# Fitting an antibody to ribosomal protein uL23

This site on bacterial large ribosomal subunit protein uL23 mixes basic, acidic and hydrophobic side chains along short helices, a strand and loops. An antibody Fv must cover the greasy groups while accommodating both signs of charge.

Target sequence: MESRKIILKPVITEASTAELDNKRYTFDVDTRATKPQIKKAIEEVFDVKVIKLNVINVKGKPKRMGRYNGYTKKRRKAIVTLSADSKAIKIFEE

Starting Fv: VH: QVQLQESGAEVMKPGASVKISCKATGYTFTDYIMEWMKQRPGGGLEYIGEINIGSGKTYYNEKFKGKATFTADTSSNTAYMQLSSLTSEDSAVYYCARLGTPIDYWGQGTTLTVSS VL: DIELTQSPATLSVTPGDSVSLSCRASQSVIFKVHWYQQKSHEPPRLLIKYIAVLESGIPSRFSGSGSGTDFTLSINSVETEDFGMYFCGQLYTDVITFGGGTKLEIK

This is the structural model for those sequences.
Amino acid sequence: MESRKIILKPVITEASTAELDNKRYTFDVDTRATKPQIKKAIEEVFDVKVIKLNVINVKGKPKRMGRYNGYTKKRRKAIVTLSADSKAIKIFEE
Amino acid sequence: QVQLQESGAEVMKPGASVKISCKATGYTFTDYIMEWMKQRPGGGLEYIGEINIGSGKTYYNEKFKGKATFTADTSSNTAYMQLSSLTSEDSAVYYCARLGTPIDYWGQGTTLTVSS
Amino acid sequence: DIELTQSPATLSVTPGDSVSLSCRASQSVIFKVHWYQQKSHEPPRLLIKYIAVLESGIPSRFSGSGSGTDFTLSINSVETEDFGMYFCGQLYTDVITFGGGTKLEIK
């Protein structure tokens, strides 16, 4: 899987912002990405060391879309914990 | 050490075809996508498209469909771009570039001059 | 296609000055904006990836910031080796696009 397509976007919420002091960062990632792929992509993109990685698969929810019934897009979230000597990921601090 | 070595400058007549090569060294060729870019005088960079070396899958910017064709030879670690039906609008410097976590390494460029 | 608009087109500065280069996207590119330097007769060189991550080997006087549609490359205390062209590029969409560039030149 292409590394540029693994990390979709940072997740910046009140909850994820509270975790920044613990060097924990949350990303939306490709639904097909494996834990090793996610870890490698984060480490290469941000030049950091990931010491812990949790993934959460978020199911699509039923949704009516005009004359169609469907589901919201399923998502995959990655919660990474960085080593103590890794630099902060600055895009979360803005 | 990652290096991309392109073929030498070309002078071509309108209507001809040209094939630009890009030899990769210093990394596992089949693990990366190769991007191709055009830079006209005046400096603007334009994306032509890409080839996934491992799968052979290609993607072309709509503006270059029918103009550019990408291939690769994994035994020689060389990517190729063929430009067909050349016109003066094709006169530019052409780059191959490796897609790492973004585009991280570029070839030295191939100058193409199409003179009528 | 996402249009990237860089400003100013040219910056004339004296070594030691600090400068900021602007890149504005026509729609959100989230964080997938990268900065390249190109000197005369050379290919582009990656400086900053994903808004603010300095590529290995790039001097710390370079920095990046921004979000969504507005991005900035900053150079603290310009050195003579820094003169040249600077491009932003976005890799968010399948069609990669670049800004028109900012020329950094000696005053």

All structures and binding outcomes here are computed predictions, not measurements. Numbering runs sequentially along each chain. Binder residues are marked heavy or light, and each mutant is compared with the current lead, initially the starting Fv.

## CDR-L2 and CDR-H2

Problem: Is the mutant with I to W at light position 51 expected to bind less well than the current lead?

Solution: Yes, weaker binding is predicted. Light I51, in CDR-L2, rests against target I91. With W, no reliable pose emerges, perhaps because the large indole cannot fit there. The mutation is dropped.

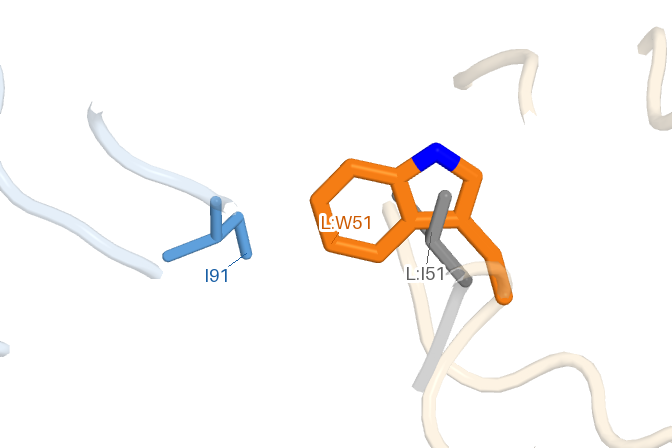
Light I to W at position 51 beside target I91, with the old side chain gray, the new one orange and target residues blue. These views use one predicted model apiece and draw its polar contacts as dashes; only those that persist from model to model count as bonds in the text.

Problem: True or false: E to G at heavy position 50 is predicted to loosen binding.

Solution: True, looser binding is predicted. Heavy E50, in CDR-H2, forms a salt bridge with target R4 while lying near the like-charged E2. G removes both interactions and leaves the pose uncertain. The bridge may outweigh the repulsion, or G may unsettle the loop. E stays.

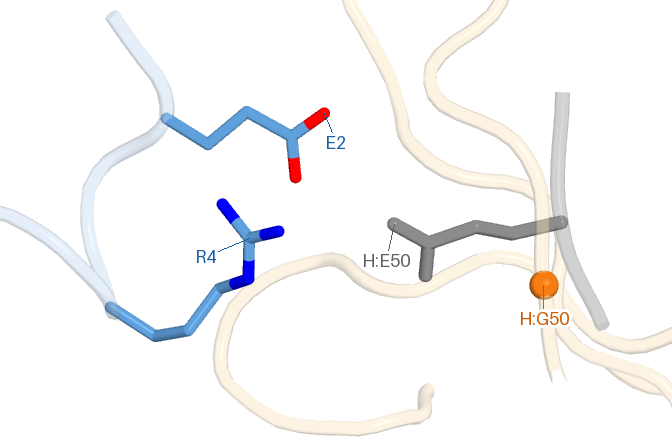
Heavy E to G at position 50, with target E2 and R4.

Problem: Does L to M at light position 54 compromise predicted binding?

Solution: No, it is predicted to roughly match the current lead. Both side chains merely graze target D47, so this CDR-L2 swap probably has little to influence. L is retained.

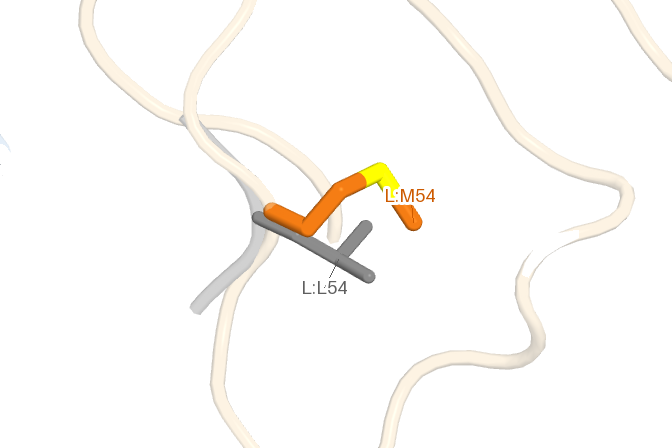
Light L to M at position 54, with no target residue close enough to draw.

## The hydrophobic patch and nearby backbone

Problem: Is weaker binding expected from F to Y at light position 31?

Solution: Yes, weaker binding is predicted. Light F31, in CDR-L1, nestles among target I7, K9, P10, F46 and I91. Y gives no dependable pose, suggesting that this largely nonpolar patch has no room or partner for a hydroxyl. F stays.

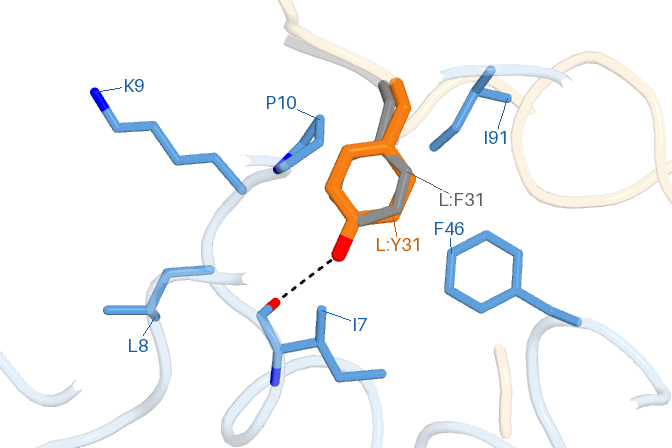
Light F to Y at position 31 among target I7, K9, P10, F46 and I91.

Problem: True or false: the mutant with K to P at light position 32 is predicted to bind less tightly.

Solution: True, according to the prediction. Light K32 hydrogen-bonds to the backbone of target R4 and I7. P cannot donate such bonds and may also distort CDR-L1. The mutant lacks a credible pose and is set aside.

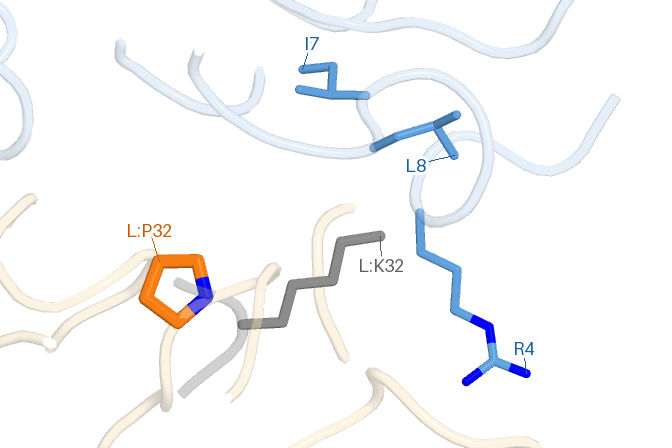
Light K to P at position 32, laid onto the earlier pose, with target R4, I7 and L8.

Problem: Do L to F at heavy position 99 and Y to R at light position 50 together compromise modelled binding?

Solution: Yes, they are predicted to. Heavy L99, in CDR-H3, lies against target R4, and light Y50, in CDR-L2, against V45. Without a trustworthy pose for the mutant, neither the added bulk nor the added charge can be singled out. Both are dropped.

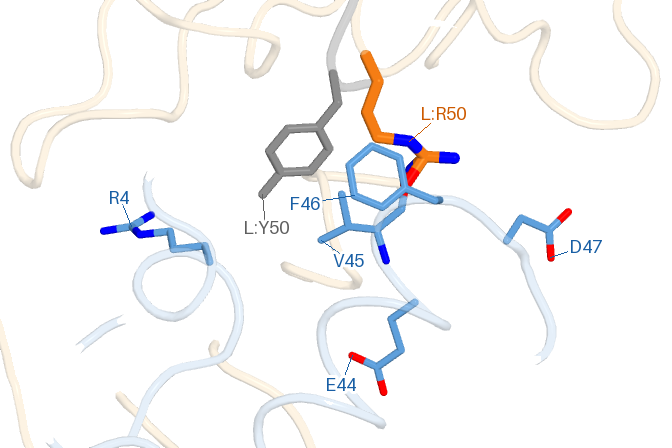
Light Y to R at position 50, with target R4, E44, V45, F46 and D47.

## The stretch from E44 to D47

Problem: Is V to T at light position 53 expected to weaken binding?

Solution: No, better binding is expected. T keeps the branched shape of V and still packs against target F46. Its hydroxyl may suit a partly exposed spot, but the contacts do not explain the gain: the only new one places light E55 near the like-charged target D47. This mutant becomes the current lead.

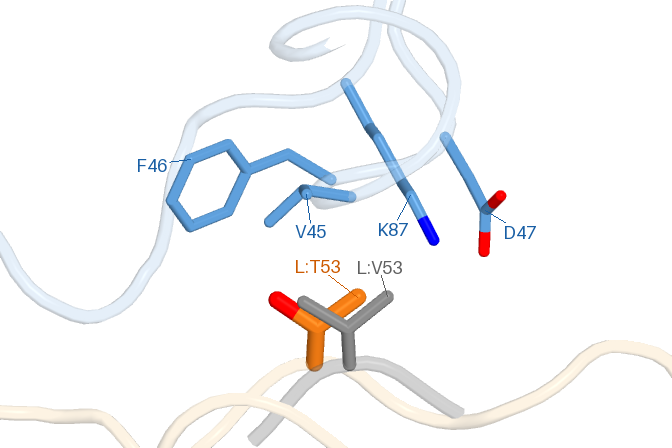
Light V to T at position 53, with target V45, F46, D47 and K87.

Problem: True or false: G to K at heavy position 100 loosens computed binding.

Solution: False, tighter binding is predicted. G makes no lasting target contact, whereas K reaches from CDR-H3 to brush target R4 and E44. Attraction to the acidic E44 is a plausible cause, although no salt bridge appears in this model. The mutation is kept.

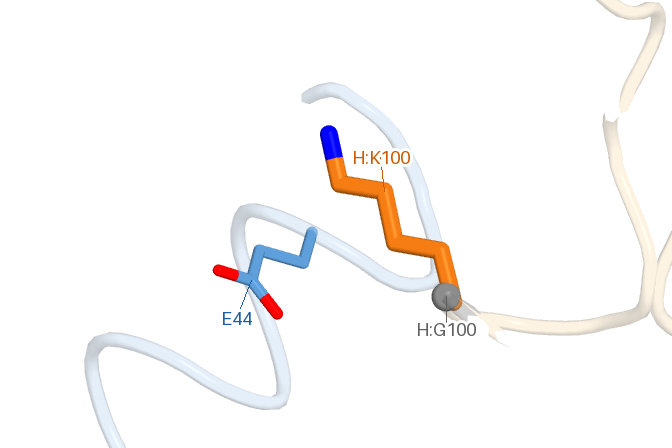
Heavy G to K at position 100 near target E44.

Problem: Does T to V at heavy position 101 compromise predicted binding?

Solution: No, predicted binding is about equal. T packs against target S3, R4 and V45, and V against E44 and V45. Light K49 also loses its hydrogen bond to the V45 backbone. Gains and losses may cancel, and the current lead stands.

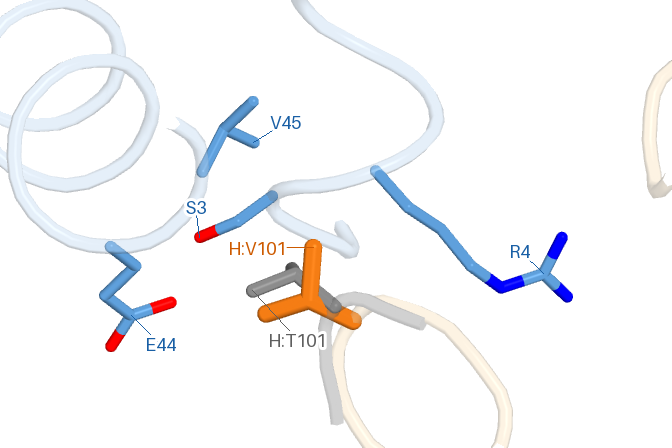
Heavy T to V at position 101, with target S3, R4, E44 and V45.

## CDR-H3 and the light-chain loops

Problem: Is weaker binding expected from L to V at heavy position 99 with F to Q at light position 31?

Solution: Yes, far weaker binding is predicted. The pair shortens the side chain against target R4 and puts a polar amide where a ring filled the hydrophobic patch. No convincing pose remains. Either change could be responsible, and neither is kept.

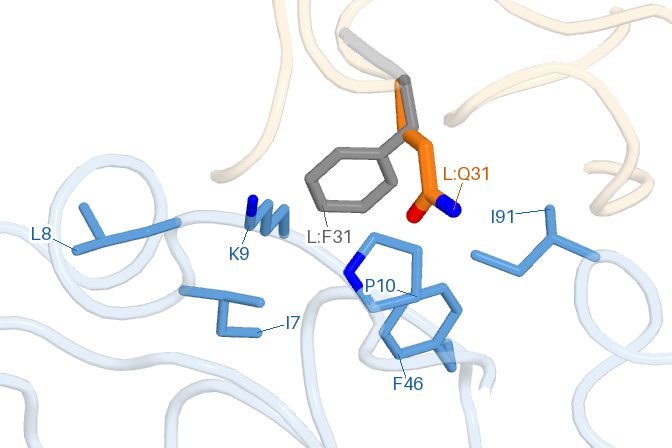
Light F to Q at position 31, laid onto the earlier pose, with target I7, K9, P10, F46 and I91.

Problem: True or false: T to V at heavy position 101 with E to L at light position 55 loosens modelled binding.

Solution: False, the pair is predicted to bind more tightly. Heavy V101 again meets target E44 and V45. Light L55 makes no steady contact, but removes the negative charge near target D47. Since V alone made little difference, relief of that repulsion is the likeliest explanation, though the mutations may cooperate.

Elsewhere, light I51 gains packing on I91 and light L54 a backbone hydrogen bond to K87. Heavy I33 loses E2, light F31 loses I91, and light K32 loses its bond to I7. Both mutations are carried forward.

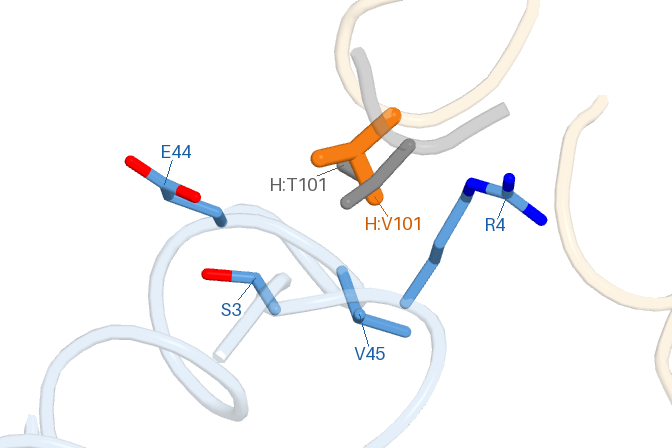
Heavy T to V at position 101, with target S3, R4, E44 and V45.

Problem: Do F to N at light position 31 and K to Y at light position 32 compromise computed binding?

Solution: Yes, severely, in the prediction. They remove both the ring against target I7, K9, P10 and F46 and the amine bonded to the R4 backbone. The pose becomes uncertain, and their separate costs are unknown. Both are discarded.

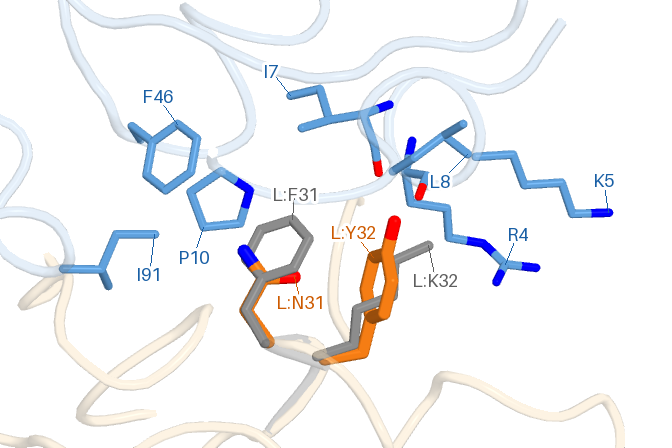
Light F to N at position 31 and K to Y at position 32, laid onto the earlier pose, with target R4, I7, P10 and F46.

Problem: Is the mutant with P to S at heavy position 102 expected to bind less well?

Solution: No, better binding is predicted. Neither residue steadily touches the target, but the neighbours change. Heavy K100 forms a salt bridge with target E44, despite approaching the like-charged K40, and heavy V101 gains packing on R4. Light L54 loses its bond to K87. Removing the rigid P may let CDR-H3 settle more favorably. This is the new current lead.

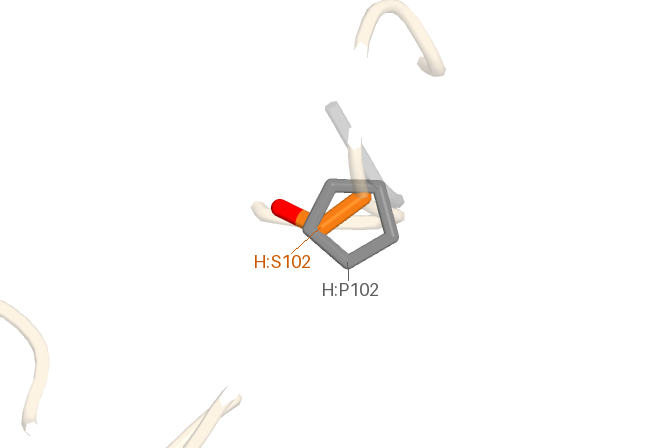
Heavy P to S at position 102, with no target residue close enough to draw.

## Around R4 and the strand at L8 to P10

Problem: True or false: L to S at heavy position 99 with K to H at light position 32 is expected to loosen binding.

Solution: True, much looser binding is predicted. S only skims target R4, and H makes glancing contact where K bonded to the R4 and I7 backbone. Light K49 and light L91 also lose hydrogen bonds, and light A52 leaves target K90. New salt bridges from heavy E35 and E50 to R4 apparently cannot compensate. The pair is dropped, with the blame unresolved.

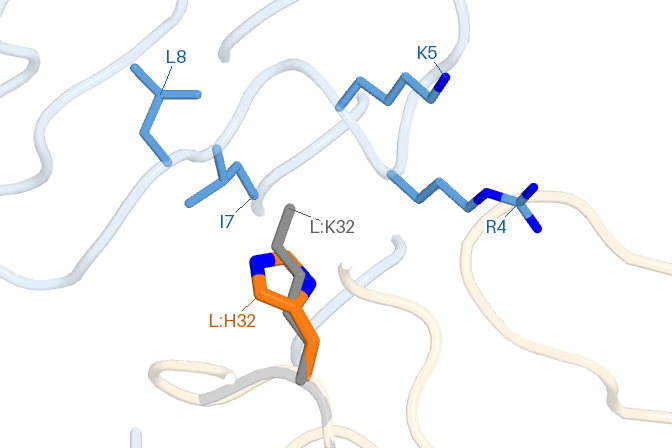
Light K to H at position 32, with target R4, K5, I7 and L8.

Problem: Does L to D at heavy position 99 compromise predicted binding?

Solution: Yes, weaker binding is computed. D forms a salt bridge with target R4, as does heavy E50, but the packing by L and the backbone hydrogen bond from light L91 to R4 disappear. Burying a charge carries a desolvation cost, and R4 seems better served here by nonpolar contact. L stays.

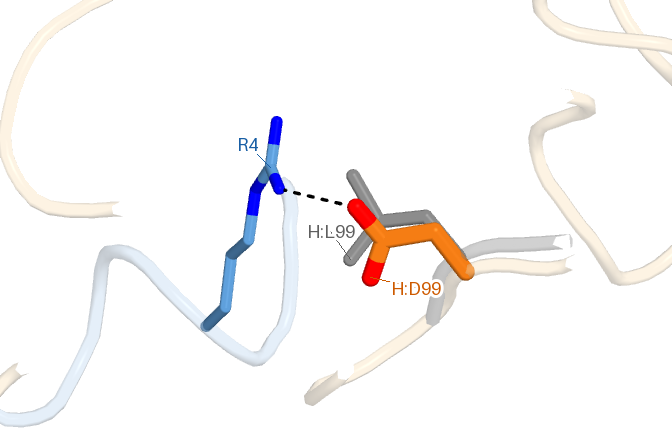
Heavy L to D at position 99 beside target R4.

Problem: Is weaker binding expected from F to L at light position 31?

Solution: Yes, predicted binding is far weaker. L keeps target K9 and P10 but loses I7, F46 and I91. Hydrogen bonds from light K32 to I7 and light L91 to R4 also vanish. Hydrophobicity alone seems insufficient without the ring's size and shape. F stays.

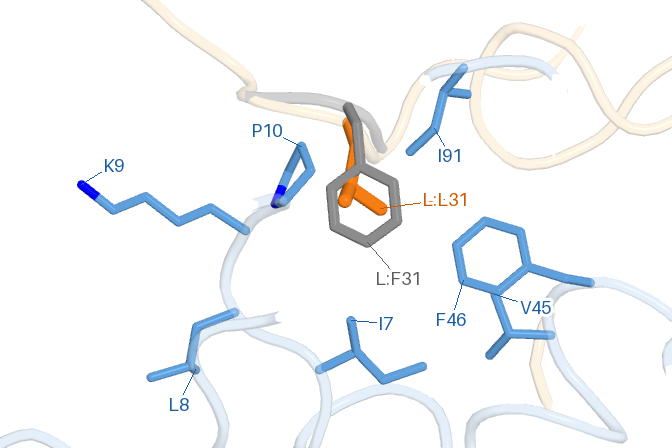
Light F to L at position 31 among target I7, K9, P10, F46 and I91.

Problem: True or false: I to S at light position 30 with Y to R at light position 50 loosens modelled binding.

Solution: True, predicted binding falls sharply. S trades packing on target K9 for a hydrogen bond to the L8 backbone. R keeps contact with V45, bonds to its backbone and reaches F46. However, light K49 loses its bonds to the E44 and V45 backbone, and heavy E50 nears the like-charged E2. The new bonds may simply displace better ones. Neither mutation is isolated, and neither is kept.

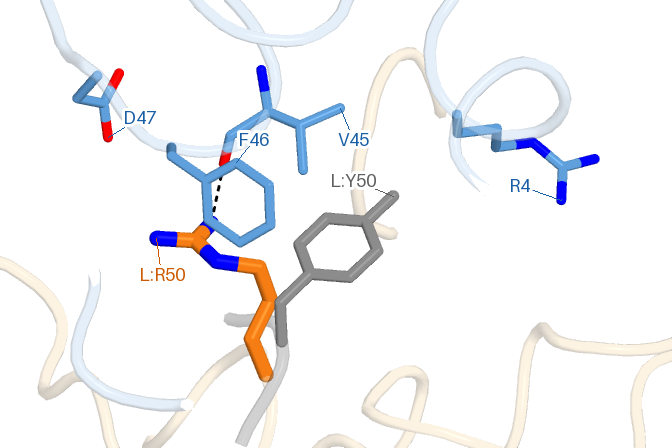
Light Y to R at position 50, with target R4, V45, F46 and D47.

## What this target wants

The best design carries light T53 and L55 with heavy K100, V101 and S102. It has a confidently modelled interface and is predicted to bind far better than the starting Fv.

Final Fv: VH: QVQLQESGAEVMKPGASVKISCKATGYTFTDYIMEWMKQRPGGGLEYIGEINIGSGKTYYNEKFKGKATFTADTSSNTAYMQLSSLTSEDSAVYYCARLKVSIDYWGQGTTLTVSS VL: DIELTQSPATLSVTPGDSVSLSCRASQSVIFKVHWYQQKSHEPPRLLIKYIATLLSGIPSRFSGSGSGTDFTLSINSVETEDFGMYFCGQLYTDVITFGGGTKLEIK

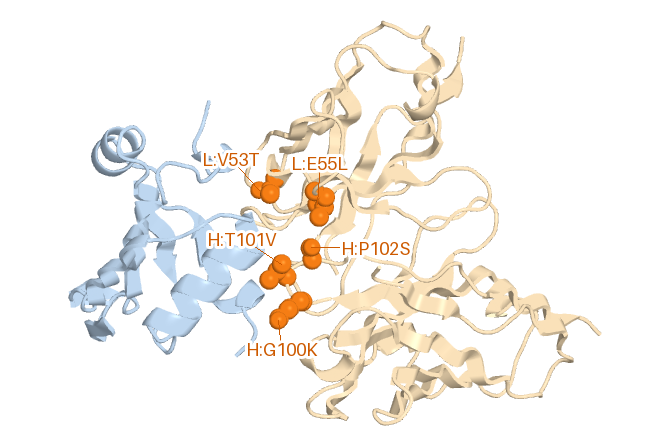
The final complex, with the target pale blue, the binder pale orange and side chains that differ from the start as orange spheres.

The predictions favor a hydrophobic core built on light F31, against target I7, K9, P10, F46 and I91. Around it, they favor compact light I51 on I91, small polar light T53 on F46, and nonpolar heavy L99 on R4. Light I30 and Y50 and heavy V101 extend the packing.

Polar anchors surround this core. Light K32 bonds to the R4 and I7 backbone, while framework light K49 bonds to the E44 and V45 backbone and pairs with D47. Light D94 pairs with K5, though it and light K49 are never varied. The predictions also favor K at heavy 100 facing E44, S rather than P at heavy 102, and probably an uncharged residue at light 55.

They disfavor replacing light F31 or K32, W at light 51, G at heavy 50, and D at heavy 99. On this surface, a new salt bridge or hydrogen bond is no guarantee of better predicted binding when it costs existing packing or backbone bonds.